# Reshaping a nanobody against a Chryseobacterium DUF7079 protein

The target is a DUF7079 domain-containing protein from Chryseobacterium: MGEESLENRKQVWVALSELYLDTELQESDFTYMAKILFESSFTFDEIKRIDQYEVFPVLFSNLLSPAGEWAGFNEPILVKNIMKWIETRSKLDIFAVKCIYLFYGKINRSYWKRIEEIYNQIDGESHR

The starting nanobody, numbered sequentially like the target: EVQLQASGGGFVQPGGSLRLSCAASGYTFSRYAMGWFRQAPGKEREFVSAISTGDDGLTYYADSVKGRFTISRDNSKNTVYLQMNSLRAEDTATYYCAPGDDFYSILDGGGIDYWGQGTQVTVSS

Modelled complex:
């Protein structure tokens, strides 16, 4: 997990928010996201947990709405809403997220697979 | 070998304050989340608080301590702290620190394999 950086965590939140837009993501979106995620210094497993427990609970309803956000979430509002969720959630809320994520969290499986592939390519290149 | 040394416990009157410290060694402290747990005589060990990897990282508190306890860490000293204010008799317990692979593993409380020596906190008039 990355050291000392709430700011890096906020950058991860913003990048992951792309998964929740009412639009089809393209290769350039995955490349952009993977770069931001790699530069955060979080491991990919940590990033998945950040999505599941911090971003998904705040944004997954946008995927359920035909009139949802399609161009990009307002970053200050997004960060504020995620911070509020983190500050106010109970153990019951976290348990509910685990249950809901089993059902809904796999909708973006192909996106996650592609993002991980690009992340790993960047990681392999940086170790050259 | 992972080693965790909790300290700073003692006897205190209700309403008093104590600051616990947990010094860690044998692993890369800054890469792991940390948690505080407590166990009163005859009761199960329970979650108290957790902090993510950064000095300004995310925190979470059990409802029974929220607003009274503050977790912090100093990665340069490989140490996690628990500031306990407004102490009550129900806070009497042995307090333990533990690392977790991530913040959410600590919140679950399961699968923690390394427990340090605890430090006793006794709140009594």

Every structure, gain and loss described here is a computational estimate, not a measurement.

## CDR2 and the target's N-terminus

The first mutant is S30Y/D56Q, and predicted binding deteriorates relative to the start, which remains the incumbent. Binder Ser30 originally grazes target Met1, while binder Asp56 brushes target Glu4, Ser5 and Leu6. The mutant cannot be placed reliably, and such light contacts do not explain the loss.

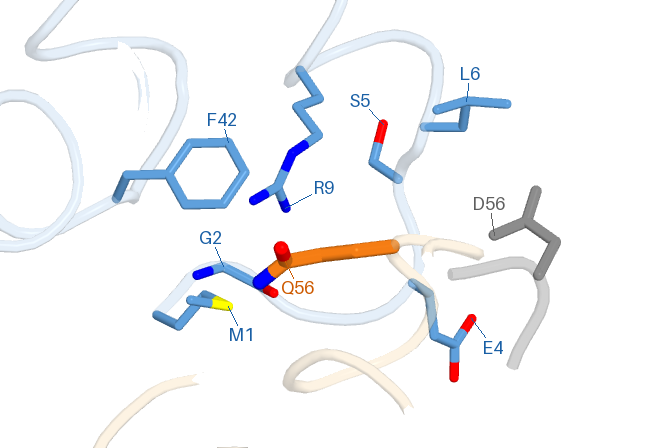
D56Q overlaid on the starting pose, with the old side chain gray, the new one orange and target residues, including Glu4, Ser5 and Leu6, blue. Here and below, any dashes link polar atoms that lie close in one sampled model; some don't hold up in repeat predictions, and the text doesn't count them.

After S52D/G54V, the binder shows a predicted gain in affinity, and this mutant becomes the incumbent. Binder Ser52 only skims target Arg9, whereas Asp52 forms a salt bridge with it. Binder Val54 brushes target Ser5, and the pose shifts so that binder Asp56 hydrogen-bonds to the target backbone at Gly2 and Ser5. Both the charge pairing and the new seating may help.

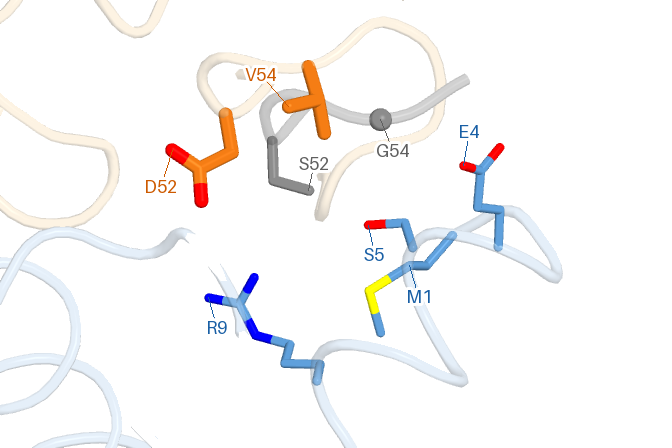
S52D/G54V beside target Met1, Glu4, Ser5 and Arg9.

The L58Y/D108W variant is predicted to be a far weaker binder than the incumbent. Binder Leu58 rests against target Met1 and Arg9, and binder Asp108 pairs with target Lys98. The aromatic replacements add bulk and remove a charge, either of which could explain why no dependable pose emerges.

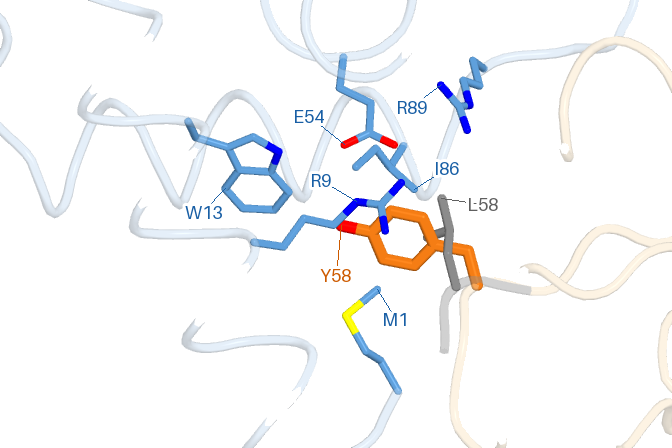
L58Y among target residues including Met1, Arg9, Trp13 and Ile86.

With T53R/D56L, the modelled binder appears to hold the target much less tightly. Binder Thr53 hardly reaches target Glu46, but binder Asp56 is closely engaged with the target's N-terminal backbone. Leucine cannot make side-chain hydrogen bonds, which may contribute to the uncertain placement.

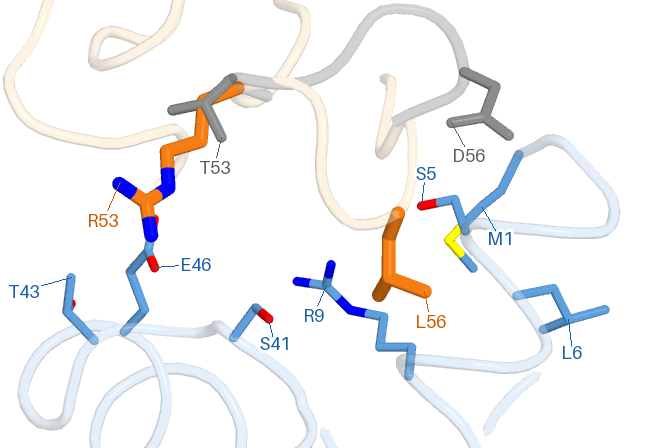
T53R/D56L overlaid on the incumbent's pose near target Ser5, Arg9 and Glu46.

For D52S/D56S, computed binding deteriorates sharply, with no clear pose. Removing binder Asp56 should ease repulsion from nearby target Glu4, but the mutant also gives up the charge that pairs with target Arg9. Serine may also be too short to reach the target backbone at Ser5.

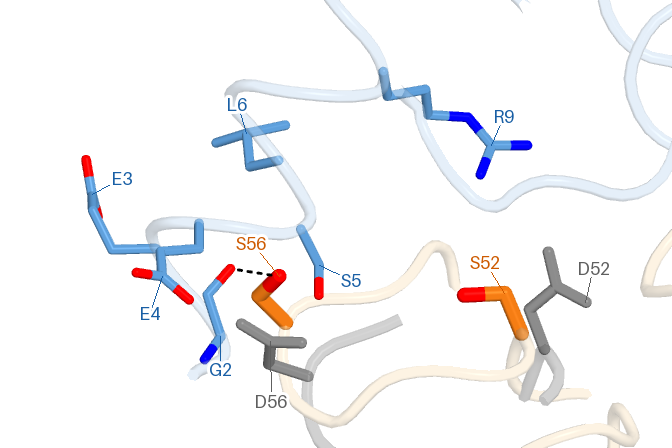
D52S/D56S beside target Gly2 through Leu6, and Arg9.

## Around target Arg9 and Lys98

After V54G/D108E, the binder shows a large predicted loss in affinity. Its Glu108 keeps the salt bridge to target Lys98 and adds packing. In CDR2, however, Asp56 loses its backbone bond to target Gly2, and binder Leu58 comes away from target Met1. A more flexible glycine or a longer acid could be disturbing the fit.

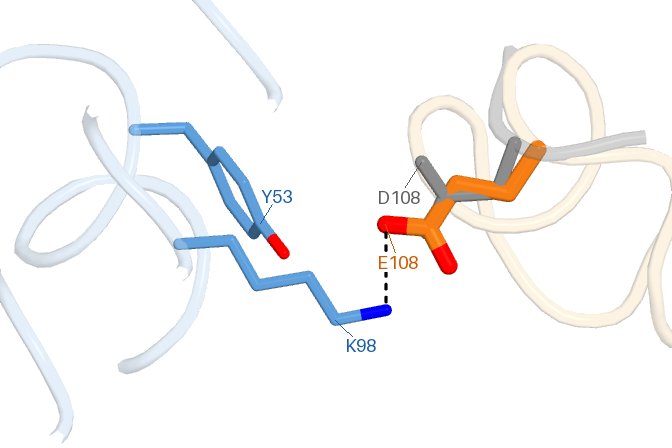
D108E beside target Tyr53 and Lys98.

The G57L/F103E variant is expected to be a much weaker binder. Binder Gly57 lightly touches target Met1 and Ser5, as binder Phe103 does target Arg89. Glutamate might seem to suit that arginine, but the mutant yields no trustworthy pose. The CDR2 loop may need glycine's small size or backbone freedom.

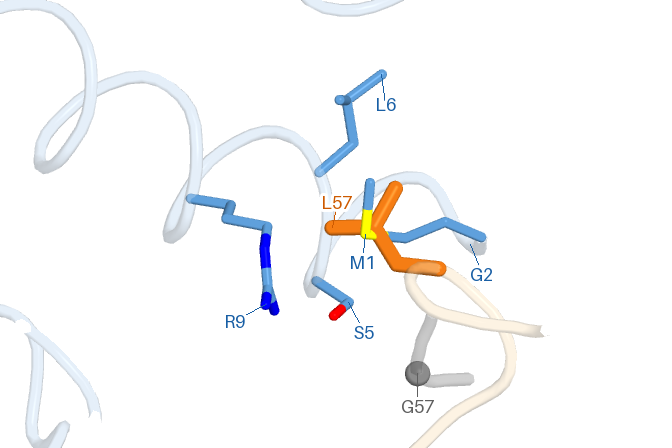
G57L overlaid on the incumbent's pose near target Met1, Ser5 and Arg9.

With V54G/G57D, the binder is predicted to bind less tightly. Its new Asp57 makes a salt bridge to target Arg9, yet its Gly54 has no consistent contact and its Asp56 loses the hydrogen bond to target Ser5. Both mutants that restore Gly54 fare worse, suggesting that valine is useful, though neither tests it alone.

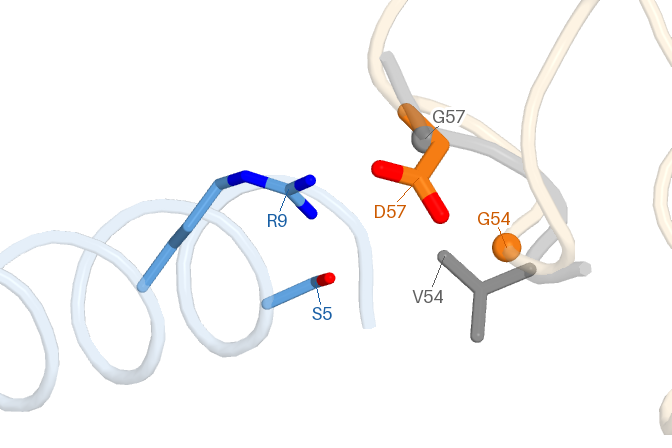
V54G/G57D beside target Ser5 and Arg9.

For D108N/G110D, predicted binding improves, and both changes join the incumbent. The salt bridge to target Lys98 passes to binder Asp110, where glycine had no regular partner, while binder Asn108 hydrogen-bonds to target Tyr53. Framework Phe47 also settles against target Lys91. The additions apparently outweigh lost hydrogen bonds to target Ser5, Glu87 and Lys91.

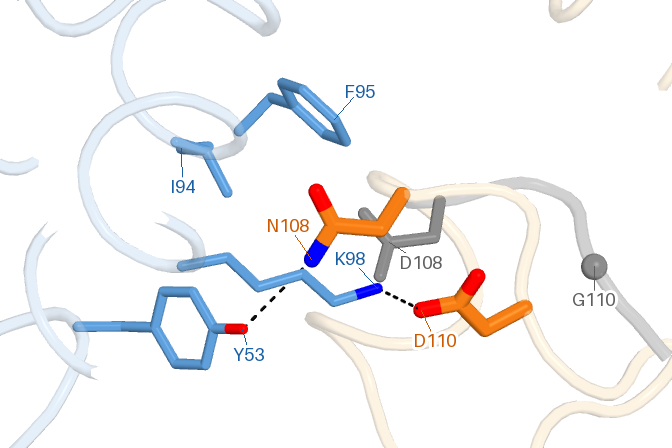
D108N/G110D beside target Tyr53, Ile94, Phe95 and Lys98.

## The target's Tyr53 patch and the CDR2 contacts

After Y104K/N108Y, the binder shows a steep drop in computed affinity. Its Tyr104 lies against target Tyr53, Glu54 and Arg89, hydrogen-bonding to the latter two. Lysine could pair with the glutamate, but it lacks a ring and may repel the arginine. The mutant also replaces Asn108, the partner of target Tyr53, and its placement is unresolved.

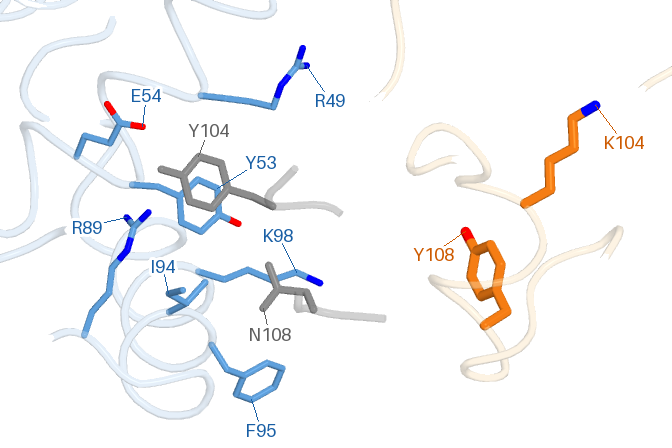
Y104K/N108Y overlaid on the incumbent's pose near target Tyr53, Glu54, Arg89 and Lys98.

The D56E/Y104F variant is modelled as a far weaker binder, although both changes are conservative. Phenylalanine lacks the hydroxyl that suits target Glu54 and Arg89, while glutamate lengthens a side chain nestled against target Met1 and Gly2. Either could account for the absence of a convincing pose.

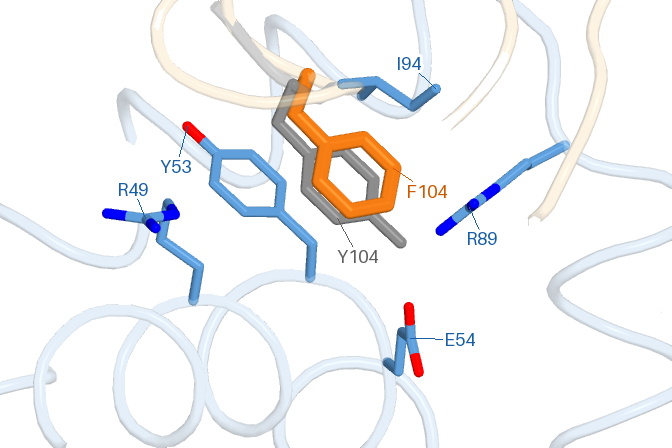
Y104F overlaid on the incumbent's pose near target Tyr53, Glu54 and Arg89.

With D56Y/Y104V, the binder is predicted to bind much less tightly, and its position is again uncertain. A large ring replaces the compact acid beside target Gly2, and valine probably cannot span target Tyr53, Glu54 and Arg89 as tyrosine does.

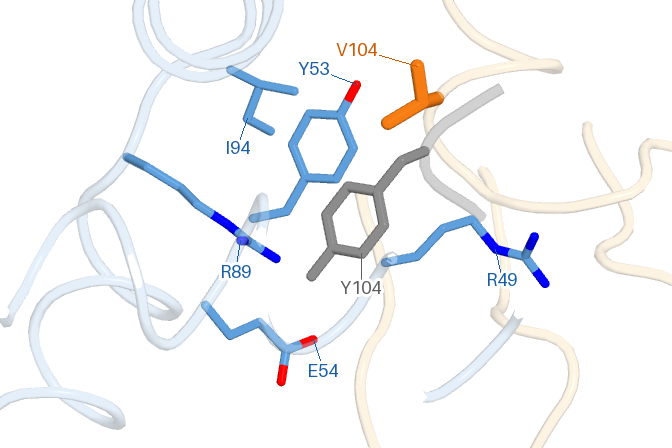
Y104V overlaid on the incumbent's pose near target Tyr53, Glu54 and Arg89.

For D52Y/L58I, expected binding deteriorates greatly, leaving no reliable pose. Binder Asp52 only grazes target Arg9 in this incumbent, so tyrosine's bulk may matter as much as the missing charge. Isoleucine branches closer to the backbone than leucine and may fit less well against target Met1 and Arg9.

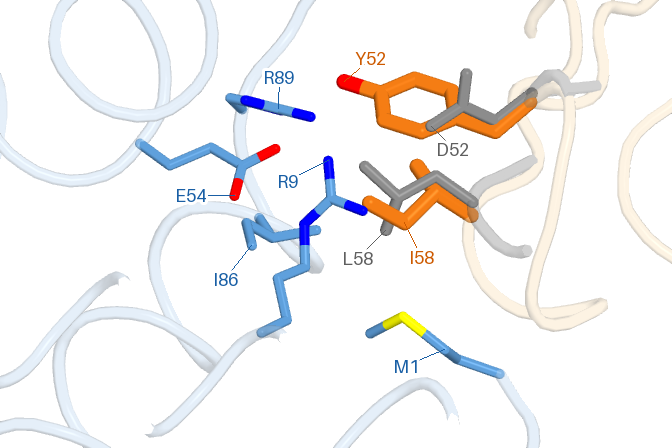
D52Y/L58I overlaid on the incumbent's pose near target Met1, Arg9 and Ile86.

After Y104K/L107Y, the binder shows a heavy loss in predicted affinity and cannot be positioned with confidence. Its Leu107 merely brushes target Lys91 and Ile94, so losing the ring and hydroxyl of binder Tyr104 seems the likelier cause, although crowding at 107 remains possible.

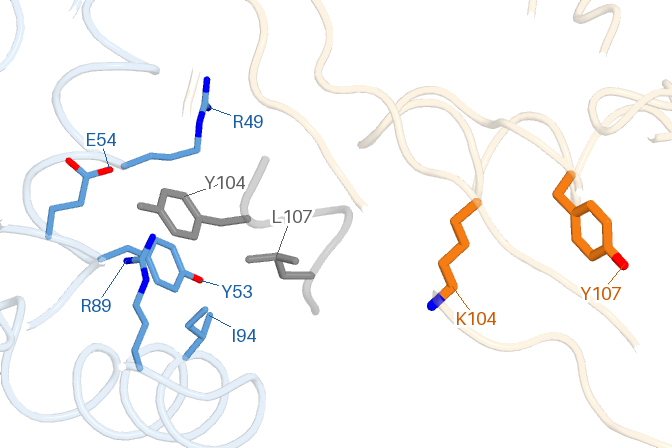
Y104K/L107Y overlaid on the incumbent's pose near target Tyr53, Glu54, Arg89 and Ile94.

The G57L/N108H variant is computed to be far weaker than the incumbent. Histidine may not reproduce asparagine's hydrogen bond to target Tyr53, and leucine again replaces the glycine near target Met1. Without a settled pose, both explanations stay tentative.

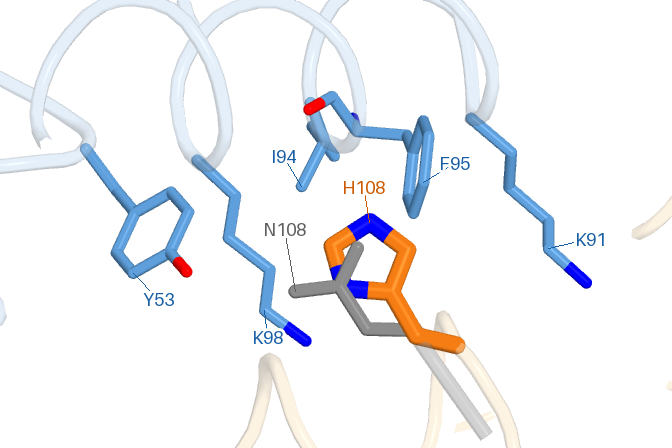
N108H overlaid on the incumbent's pose near target Tyr53, Ile94 and Lys98.

## The target surface from Ser41 to Arg49

With T53G/D101K, the modelled binder appears to bind more tightly, and it becomes the incumbent. Neither position touches the target consistently before or after, so the effect is probably indirect. Binder Arg31 gains a salt bridge to target Glu46 and a hydrogen bond to the backbone of target Ser41. Binder Val54 now leans on target Phe42, while binder Asp56 leaves target Gly2. Altered loop flexibility or charge may permit this rearrangement.

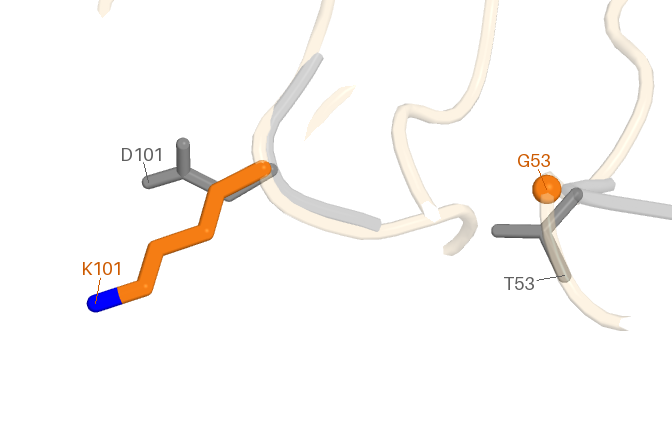
T53G/D101K, with no target residue close enough to draw.

For L58Q/D102Y, predicted binding deteriorates severely, and the incumbent stays. Binder Leu58 now sits against target Arg9 and Ile86, and binder Asp102 forms a salt bridge with target Arg49. The mutant makes the first site polar and the second neutral, plausibly weakening both, and gives no credible pose.

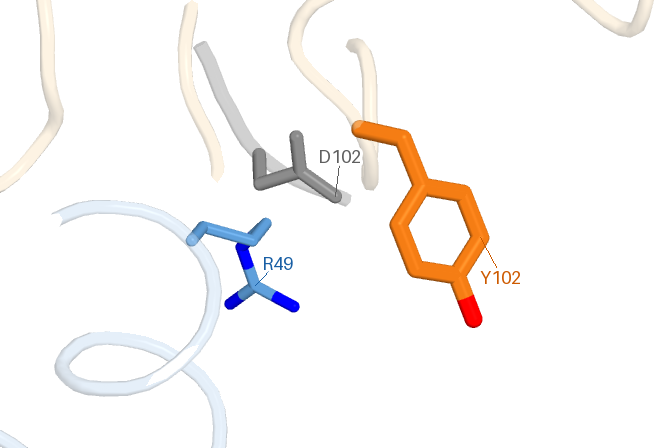
D102Y overlaid on the incumbent's pose beside target Arg49.

## The interface as a whole

The best design carries S52D/T53G/G54V/D101K/D108N/G110D and is predicted to bind far better than the start, with a confidently modelled interface: EVQLQASGGGFVQPGGSLRLSCAASGYTFSRYAMGWFRQAPGKEREFVSAIDGVDDGLTYYADSVKGRFTISRDNSKNTVYLQMNSLRAEDTATYYCAPGKDFYSILNGDGIDYWGQGTQVTVSS

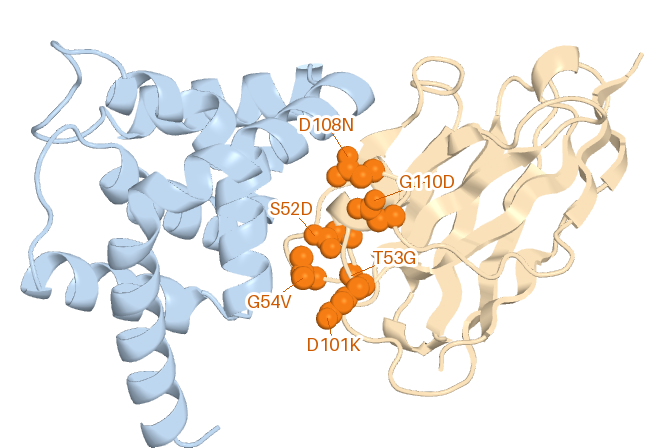
The final complex, with the target pale blue, the binder pale orange and side chains that differ from the start as orange spheres.

The predictions favor complementary charges across this surface: binder Asp52, Asp102 and Asp110 facing target Arg9, Arg49 and Lys98 respectively, and binder Arg31 facing target Glu46. In CDR3 they also favor tyrosine at 104, offering a ring and a hydroxyl to the patch formed by target Tyr53, Glu54 and Arg89, and a small amide at 108 for target Tyr53.

In CDR2, the favored side chains are modest in size. Binder Val54 covers target Phe42, binder Leu58 meets target Arg9 and Ile86, and binder Asp56 ends up hydrogen-bonded to the target backbone at Leu6, Asn8 and Arg9, with glycines at binder positions 53 and 57. Framework Phe47 and Tyr60 add aromatic packing around target Lys91.

Because the changes come in pairs, single-position lessons are inferences. Still, the predictions disfavor every mutant that replaces binder Asp56, Gly57, Leu58 or Tyr104, returns Val54 to glycine, or puts an aromatic ring at 108. They favor adding charge pairs while keeping those residues in place.